The target is a domain of human ferredoxin-fold anticodon-binding domain-containing protein 1 (FDXACB1). The site centres on a lysine-bearing loop that runs into a helix, with nearby strands and a second loop completing the surface.

Target sequence: LYPPCYVHDVSFWIDQKKGFDELEFHTVARAVSQDTIISIQFLSRFQHPKTQQVSLCYRLTYQTCDKALTQQQVASMQSQFRKEIQQHLYVIPR

The binder is an antibody Fv, with its heavy chain (HC) and light chain (LC) each numbered sequentially.

Starting design: VH: QVQLVQSGAEVKKPGATVKISCKVSGYTFTDYYMHWVQQAPGKGLEWMGRVDPEDGQTKYDPKFQGRVTITADTSTDTAYMELSSLRSEDTAVYYCARDYNDRNYWRYFDYWGQGTLVTVSS VL: DIVMTQSPDSLAVSLGERATINCKSSQSVLYAPDNKNYLAWYQQKPGQPPKLLIYYASTRESGVPDRFSGSGSGTDFTLTISSLQAEDVAVYYCQQYYSTPTFGQGTKLEQL

The two are predicted to dock like this:
Amino acid sequence: LYPPCYVHDVSFWIDQKKGFDELEFHTVARAVSQDTIISIQFLSRFQHPKTQQVSLCYRLTYQTCDKALTQQQVASMQSQFRKEIQQHLYVIPR
Amino acid sequence: QVQLVQSGAEVKKPGATVKISCKVSGYTFTDYYMHWVQQAPGKGLEWMGRVDPEDGQTKYDPKFQGRVTITADTSTDTAYMELSSLRSEDTAVYYCARDYNDRNYWRYFDYWGQGTLVTVSS
Amino acid sequence: DIVMTQSPDSLAVSLGERATINCKSSQSVLYAPDNKNYLAWYQQKPGQPPKLLIYYASTRESGVPDRFSGSGSGTDFTLTISSLQAEDVAVYYCQQYYSTPTFGQGTKLEQL
């Protein structure tokens, strides 16, 4: 199968008053990866039983049409994405 | 009960500035965003922007090209919308509207002010 | 921006008959974390502000009569008034709140 596909999950705490802008999340993901993220799948919502904080988890699938990605390239994109959502979406990566 | 009471109608000349107030009662002002919506005569509704009264953070629709300023005064529980460099196409009814506190970034509007007609004429 | 398109632009319905108003969004308004469609319906009578009728596509706001119902998902939504009353004559707007709020152009409902 062409080319390899990498799957990484991202989870984060949201700001319950400010809320979580899912459309902006998709926009940031695609911008940081230059459209290498081909799928963004919501996995779960978790509410911490003690603090009542809410976290969300998404699965990101990285693949290109015309070049093989390396695991290191994907890890770099994933790391940058985690920083960008913290800066732009009122979230705290877990 | 929740009330949003707006300042009265205004007549302005092109190039002027208008500032509309929206005084709230019946709820905790800092718990909800306050939004402003424009409705030109015989037209639909257009979102202009919002303010979080708790910290003063704002977001604006680009269509208003930096001409709109939305503020909140927590000492008087009053939100304001200021629109500068008025044009004839700014003639409209302006509404303040409270979002529903649903812990989501974008929300629907459960309470509206009575509206303020601003007429811009030469 | 998500464009909201209503149909028809106007309709006339006899008292006691069913009225149906459609709303289409240019992209899905389904919010994955809670699996709800972020779509609202408003009623506006002349000289009055809009009044919230329906949120989450199908949930009636408190005090709204049972004859009002919302349905649909994703990009296609419907407001239904099961038995038109004279006081239901108004303009109706759909609104998405999945992203920056945008409204449909409105549907004028008249008594036939």

At the outset, HC Asp52, Glu54 and Asp55 form salt bridges with the target's Lys17 and Lys18. The CDR-H3 loop lies along target Gln16 to Asp21, while the LC meets target Phe20, Glu22, Leu23, Phe42 and Leu56. Each step edits the best design so far, called the working design. None of these antibodies has been made or assayed, so all structures and outcomes are predictions.

## Step 1: HC Tyr105 and LC Ala32

Histidine in place of HC Tyr105, with asparagine in place of LC Ala32, is expected to make little difference. The tyrosine rests against target Gly19, Phe20, Asp21 and Tyr90, whereas the smaller histidine only grazes Lys18 and Gly19. Meanwhile, the asparagine adds a hydrogen bond and packing with target Glu22. A loss and a gain may be cancelling out, and neither edit is kept.

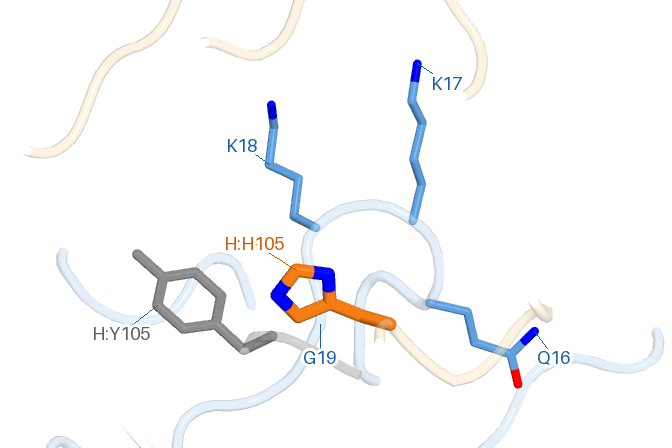
Histidine in place of HC Tyr105 near target Gln16 to Gly19, with the old binder overlaid on the new pose, the old side chain gray, the new one orange and target residues blue. Here and below, any dashes link polar atoms that lie close in one sampled model; only those that persist from model to model count as bonds in the text.

## Step 2: HC Tyr105

Lysine in place of HC Tyr105 is expected to hurt. The antibody adopts a different pose, where the lysine forms a salt bridge with target Glu24 and still touches Tyr90, but the packing along Gly19 to Asp21 is gone. A flexible, charged chain seems a poor substitute for a broad ring against this loop. Tyrosine stays.

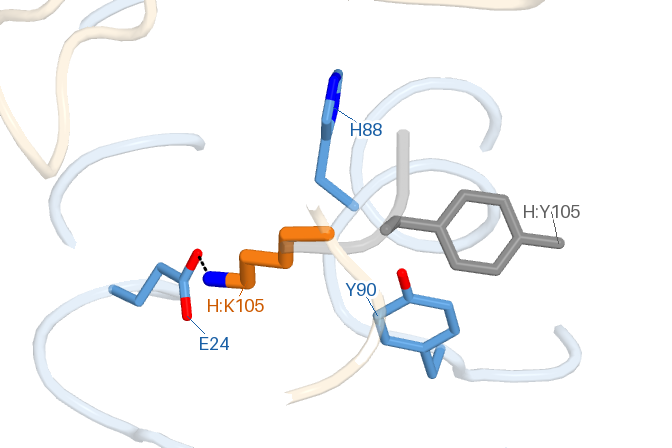
Lysine in place of HC Tyr105, with target Glu24, His88 and Tyr90 and the old binder overlaid on the new pose.

## Step 3: HC Gln57 and LC Ala32

With glutamate in place of HC Gln57 and serine in place of LC Ala32, the antibody is more likely to bind, by the model. Glutamate keeps glutamine's hydrogen bond to target Tyr90, settles against that residue and uses its charge to form a salt bridge with Lys18. Serine retains alanine's backbone hydrogen bond to target Glu22 and its contact with Phe42, while its hydroxyl adds a bond to Glu22. Either edit could account for the gain, and both enter the working design.

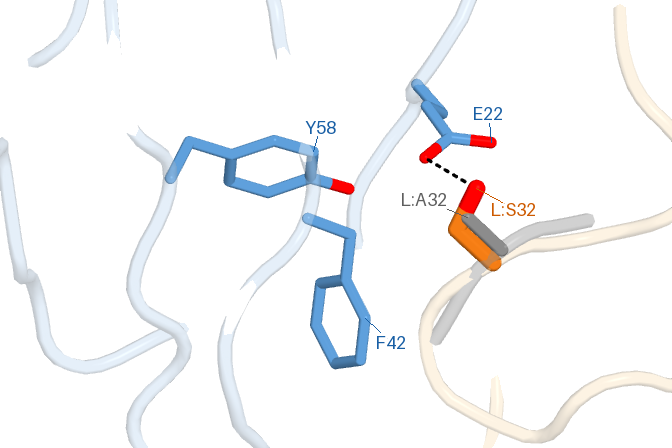
Serine in place of LC Ala32, beside target Glu22, Phe42 and Tyr58.

## Step 4: HC Asp52 and HC Glu57

Glutamate in place of HC Asp52, together with glutamine in place of HC Glu57, is expected to hurt badly. In the working design, Asp52 pairs with target Lys17 and Lys18, and Glu57 with Lys18. The variant cannot be placed reliably on the target. Lengthening one acid while neutralizing another may spoil the fit around the lysines, though the blame cannot be divided. Both edits are dropped.

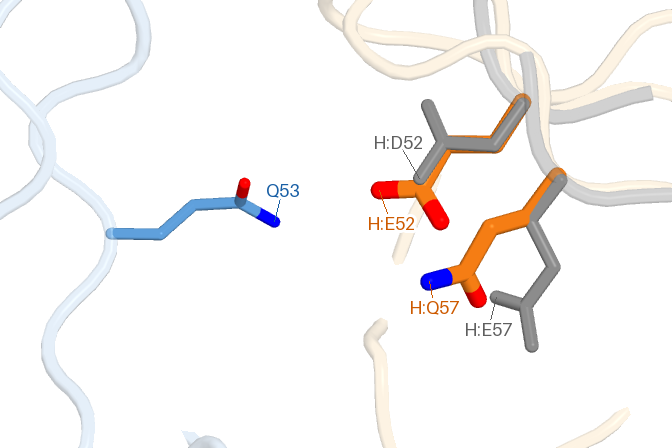
Glutamine in place of HC Glu57 and glutamate in place of HC Asp52, with target Gln53 and the old binder overlaid on the new pose.

## Step 5: HC Arg107

Histidine in place of HC Arg107 makes the antibody far less likely to bind, by the model. The contacts do not explain this: arginine bonds to the backbone of target Lys17 in the starting design but has no consistent partner in the working design, and the variant's pose is uncertain. Arginine, which may support the shape of CDR-H3, is retained.

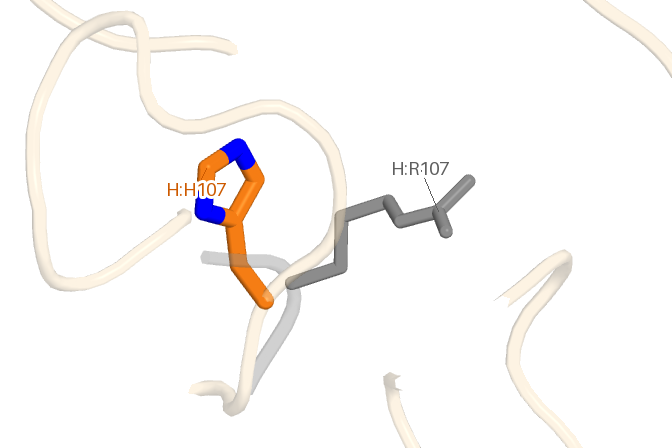
Histidine in place of HC Arg107, with the old binder overlaid on the new pose and no target residue near enough to draw.

## Step 6: HC Glu57 and HC Arg107

Pairing glutamine in place of HC Glu57 with lysine in place of HC Arg107 is expected to hurt greatly. No dependable pose emerges. Glutamine lacks the charge that pairs with target Lys18, while lysine keeps arginine's charge but not its flat, hydrogen-bonding guanidinium group. Either could matter, and neither edit goes forward.

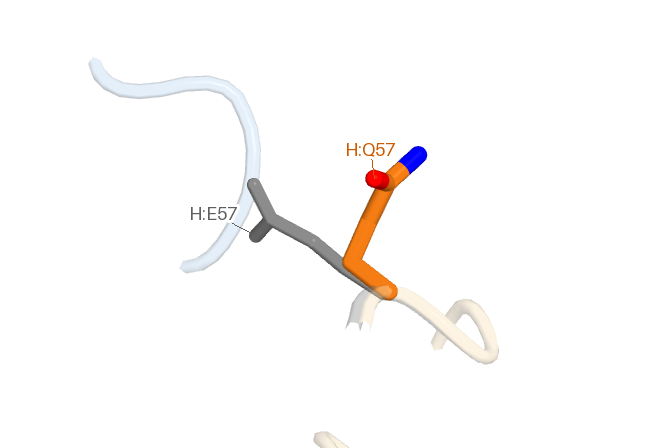
Glutamine in place of HC Glu57, with the old binder overlaid on the new pose and no target residue within drawing range.

## Step 7: HC Tyr33

By the model, histidine in place of HC Tyr33 leaves the antibody much less likely to bind. The tyrosine only brushes target Lys17 and Lys18, yet without it the pose becomes unreliable. So light a contact hardly explains the loss, though the larger ring may help position the lysines among the HC acids. The working design is unchanged.

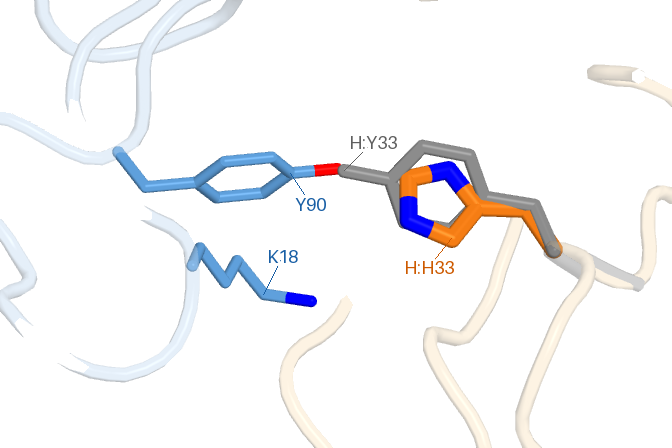
Histidine in place of HC Tyr33, with target Lys18 and Tyr90 and the old binder overlaid on the new pose.

## Step 8: HC Arg103

Methionine in place of HC Arg103 is expected to help. Where arginine only skims target Gln16, methionine lies against Arg45 and makes a backbone-to-backbone hydrogen bond with Phe20. HC Tyr105 gains a similar bond to target Phe20, and the backbone of LC Pro33 bonds to target Arg45, although packing is lost between HC Tyr105 and target Gly19 and between LC Ser99 and target Leu23. An uncharged, hydrophobic chain probably sits more easily beside the target's arginine, letting the loop settle. The edit is kept.

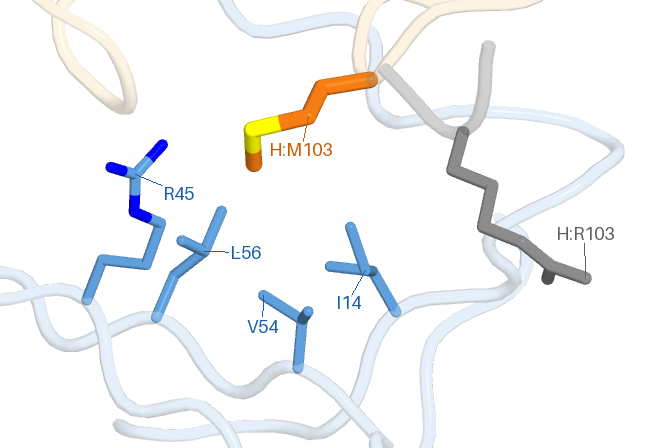
Methionine in place of HC Arg103, with target Ile14, Arg45, Val54 and Leu56 and the old binder overlaid on the new pose.

## Step 9: HC Asn104

With threonine in place of HC Asn104, binding is less likely, by the model. Both residues touch the target loop only lightly, but their neighbours shift. HC Met103 trades target Arg45 for Gln16 and Val54, and the backbone bonds from HC Tyr105 to target Phe20 and from LC Pro33 to target Arg45 disappear. Threonine branches close to the backbone, which may distort CDR-H3. It is set aside.

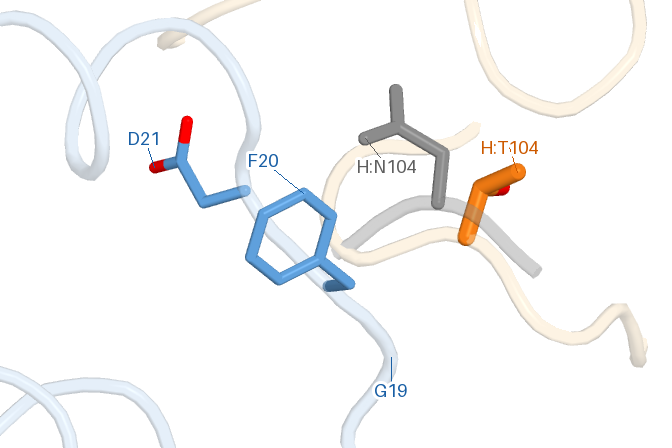
Threonine in place of HC Asn104, next to target Gly19, Phe20 and Asp21.

## Step 10: LC Gln27

Tyrosine in place of LC Gln27 leaves the antibody about as likely to bind, by the model. The ring leans on target Leu23, which glutamine hardly reaches, but extra packing here apparently adds little. Glutamine remains.

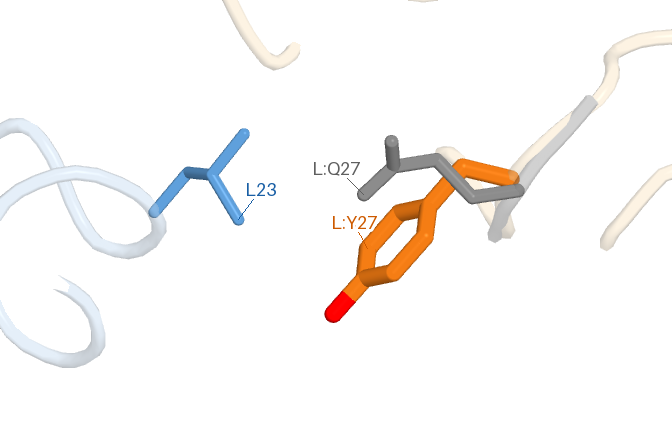
Tyrosine in place of LC Gln27, beside target Leu23.

## Step 11: HC Asn104

Serine in place of HC Asn104 is expected to be roughly neutral. It keeps asparagine's faint contact with target Lys18 to Phe20, but not with Asp21. HC Met103 now reaches target Ile14 and HC Tyr105 regains target Gly19, without a clear benefit. The edit is not adopted.

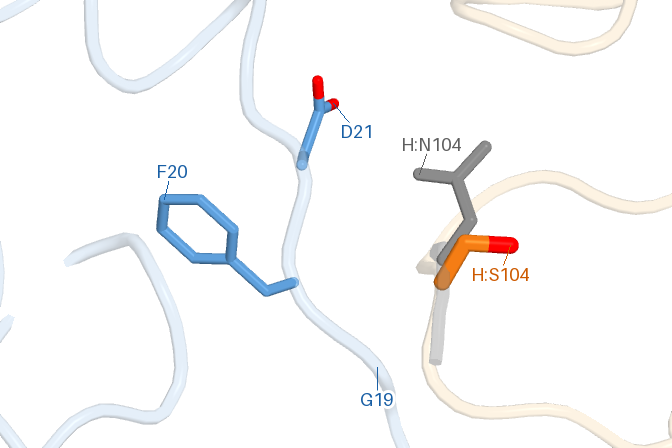
Serine in place of HC Asn104, near target Gly19, Phe20 and Asp21.

## Step 12: HC Asn104

Alanine in place of HC Asn104 is expected to help slightly. As with serine, the light touch on target Asp21 goes, while HC Met103 gains target Ile14 and HC Tyr105 gains target Gly19. A small, unbranched residue may give its neighbours room, although the contacts do not explain alanine's edge over serine. Alanine joins the working design.

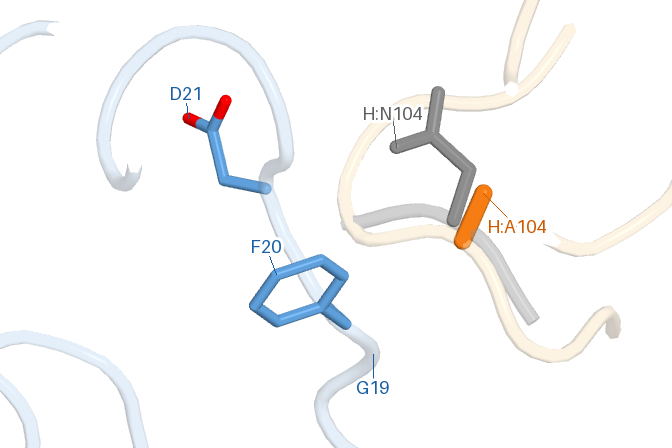
Alanine in place of HC Asn104, alongside target Gly19, Phe20 and Asp21.

## Step 13: HC Trp106

Asparagine in place of HC Trp106 is expected to hurt. Tryptophan donates a hydrogen bond to target Asp21, which the shorter asparagine scarcely reaches. HC Arg107 gains a bond to the backbone of target Lys18, but HC Arg50 also ends up near that lysine's positive charge. The lost bond and the repulsion plausibly outweigh the gain, so tryptophan stays.

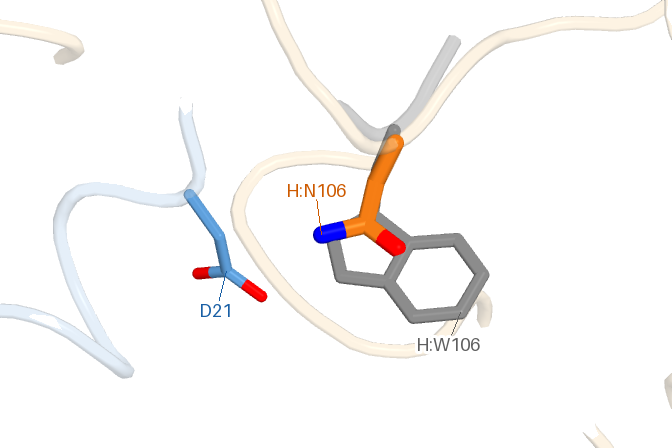
Asparagine in place of HC Trp106, by target Asp21.

## Step 14: LC Gln27 and LC Ser99

Methionine in place of LC Gln27 and isoleucine in place of LC Ser99 together make binding far less likely, by the model. Both original residues graze target Leu23; isoleucine now presses against it, while methionine finds no lasting contact. Elsewhere, HC Met103, LC Tyr31 and LC Tyr98 lose their packing against target Ile14, Phe20 and Glu22, respectively. Added bulk may disturb the wider interface, but neither edit is tested alone. Both are discarded.

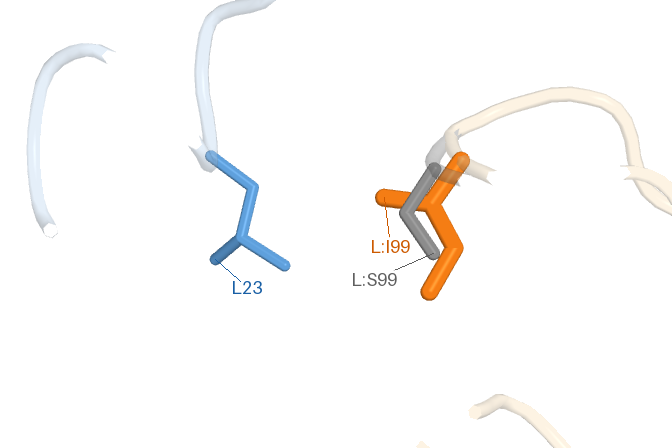
Isoleucine in place of LC Ser99, next to target Leu23.

## The resulting design

The best design overall comes from step 12 and carries HC Glu57, Met103 and Ala104 with LC Ser32. By the model, it is far more likely to bind than the start, and its interface is confidently predicted.

Final design: VH: QVQLVQSGAEVKKPGATVKISCKVSGYTFTDYYMHWVQQAPGKGLEWMGRVDPEDGETKYDPKFQGRVTITADTSTDTAYMELSSLRSEDTAVYYCARDYNDMAYWRYFDYWGQGTLVTVSS VL: DIVMTQSPDSLAVSLGERATINCKSSQSVLYSPDNKNYLAWYQQKPGQPPKLLIYYASTRESGVPDRFSGSGSGTDFTLTISSLQAEDVAVYYCQQYYSTPTFGQGTKLEQL

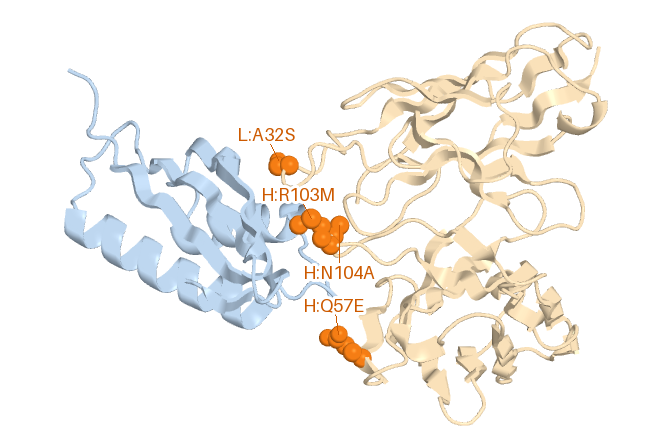
The final complex, with the target pale blue, the binder pale orange and side chains that differ from the start as orange spheres.

## What this target wants

The predictions favor an acidic cluster around target Lys17 and Lys18, built from HC Asp52, Glu54, Asp55 and Glu57, with HC Tyr33 alongside. In CDR-H3, they favor hydrophobic methionine at 103, small alanine at 104, a tyrosine ring at 105, tryptophan at 106 to reach target Asp21, and arginine at 107. In the favored design, LC Ser32 and Tyr98 offer hydroxyls to target Glu22, while LC Tyr31 and Pro33 cover target Phe20, Phe42 and Leu56.

They disfavor histidine at HC 33 or 107, threonine at HC 104, lysine at HC 105 and asparagine at HC 106. The paired edits that disturb the acidic cluster also fare poorly, and added bulk near target Leu23 brings no predicted gain. Even a residue that hardly touches the target can be costly to replace.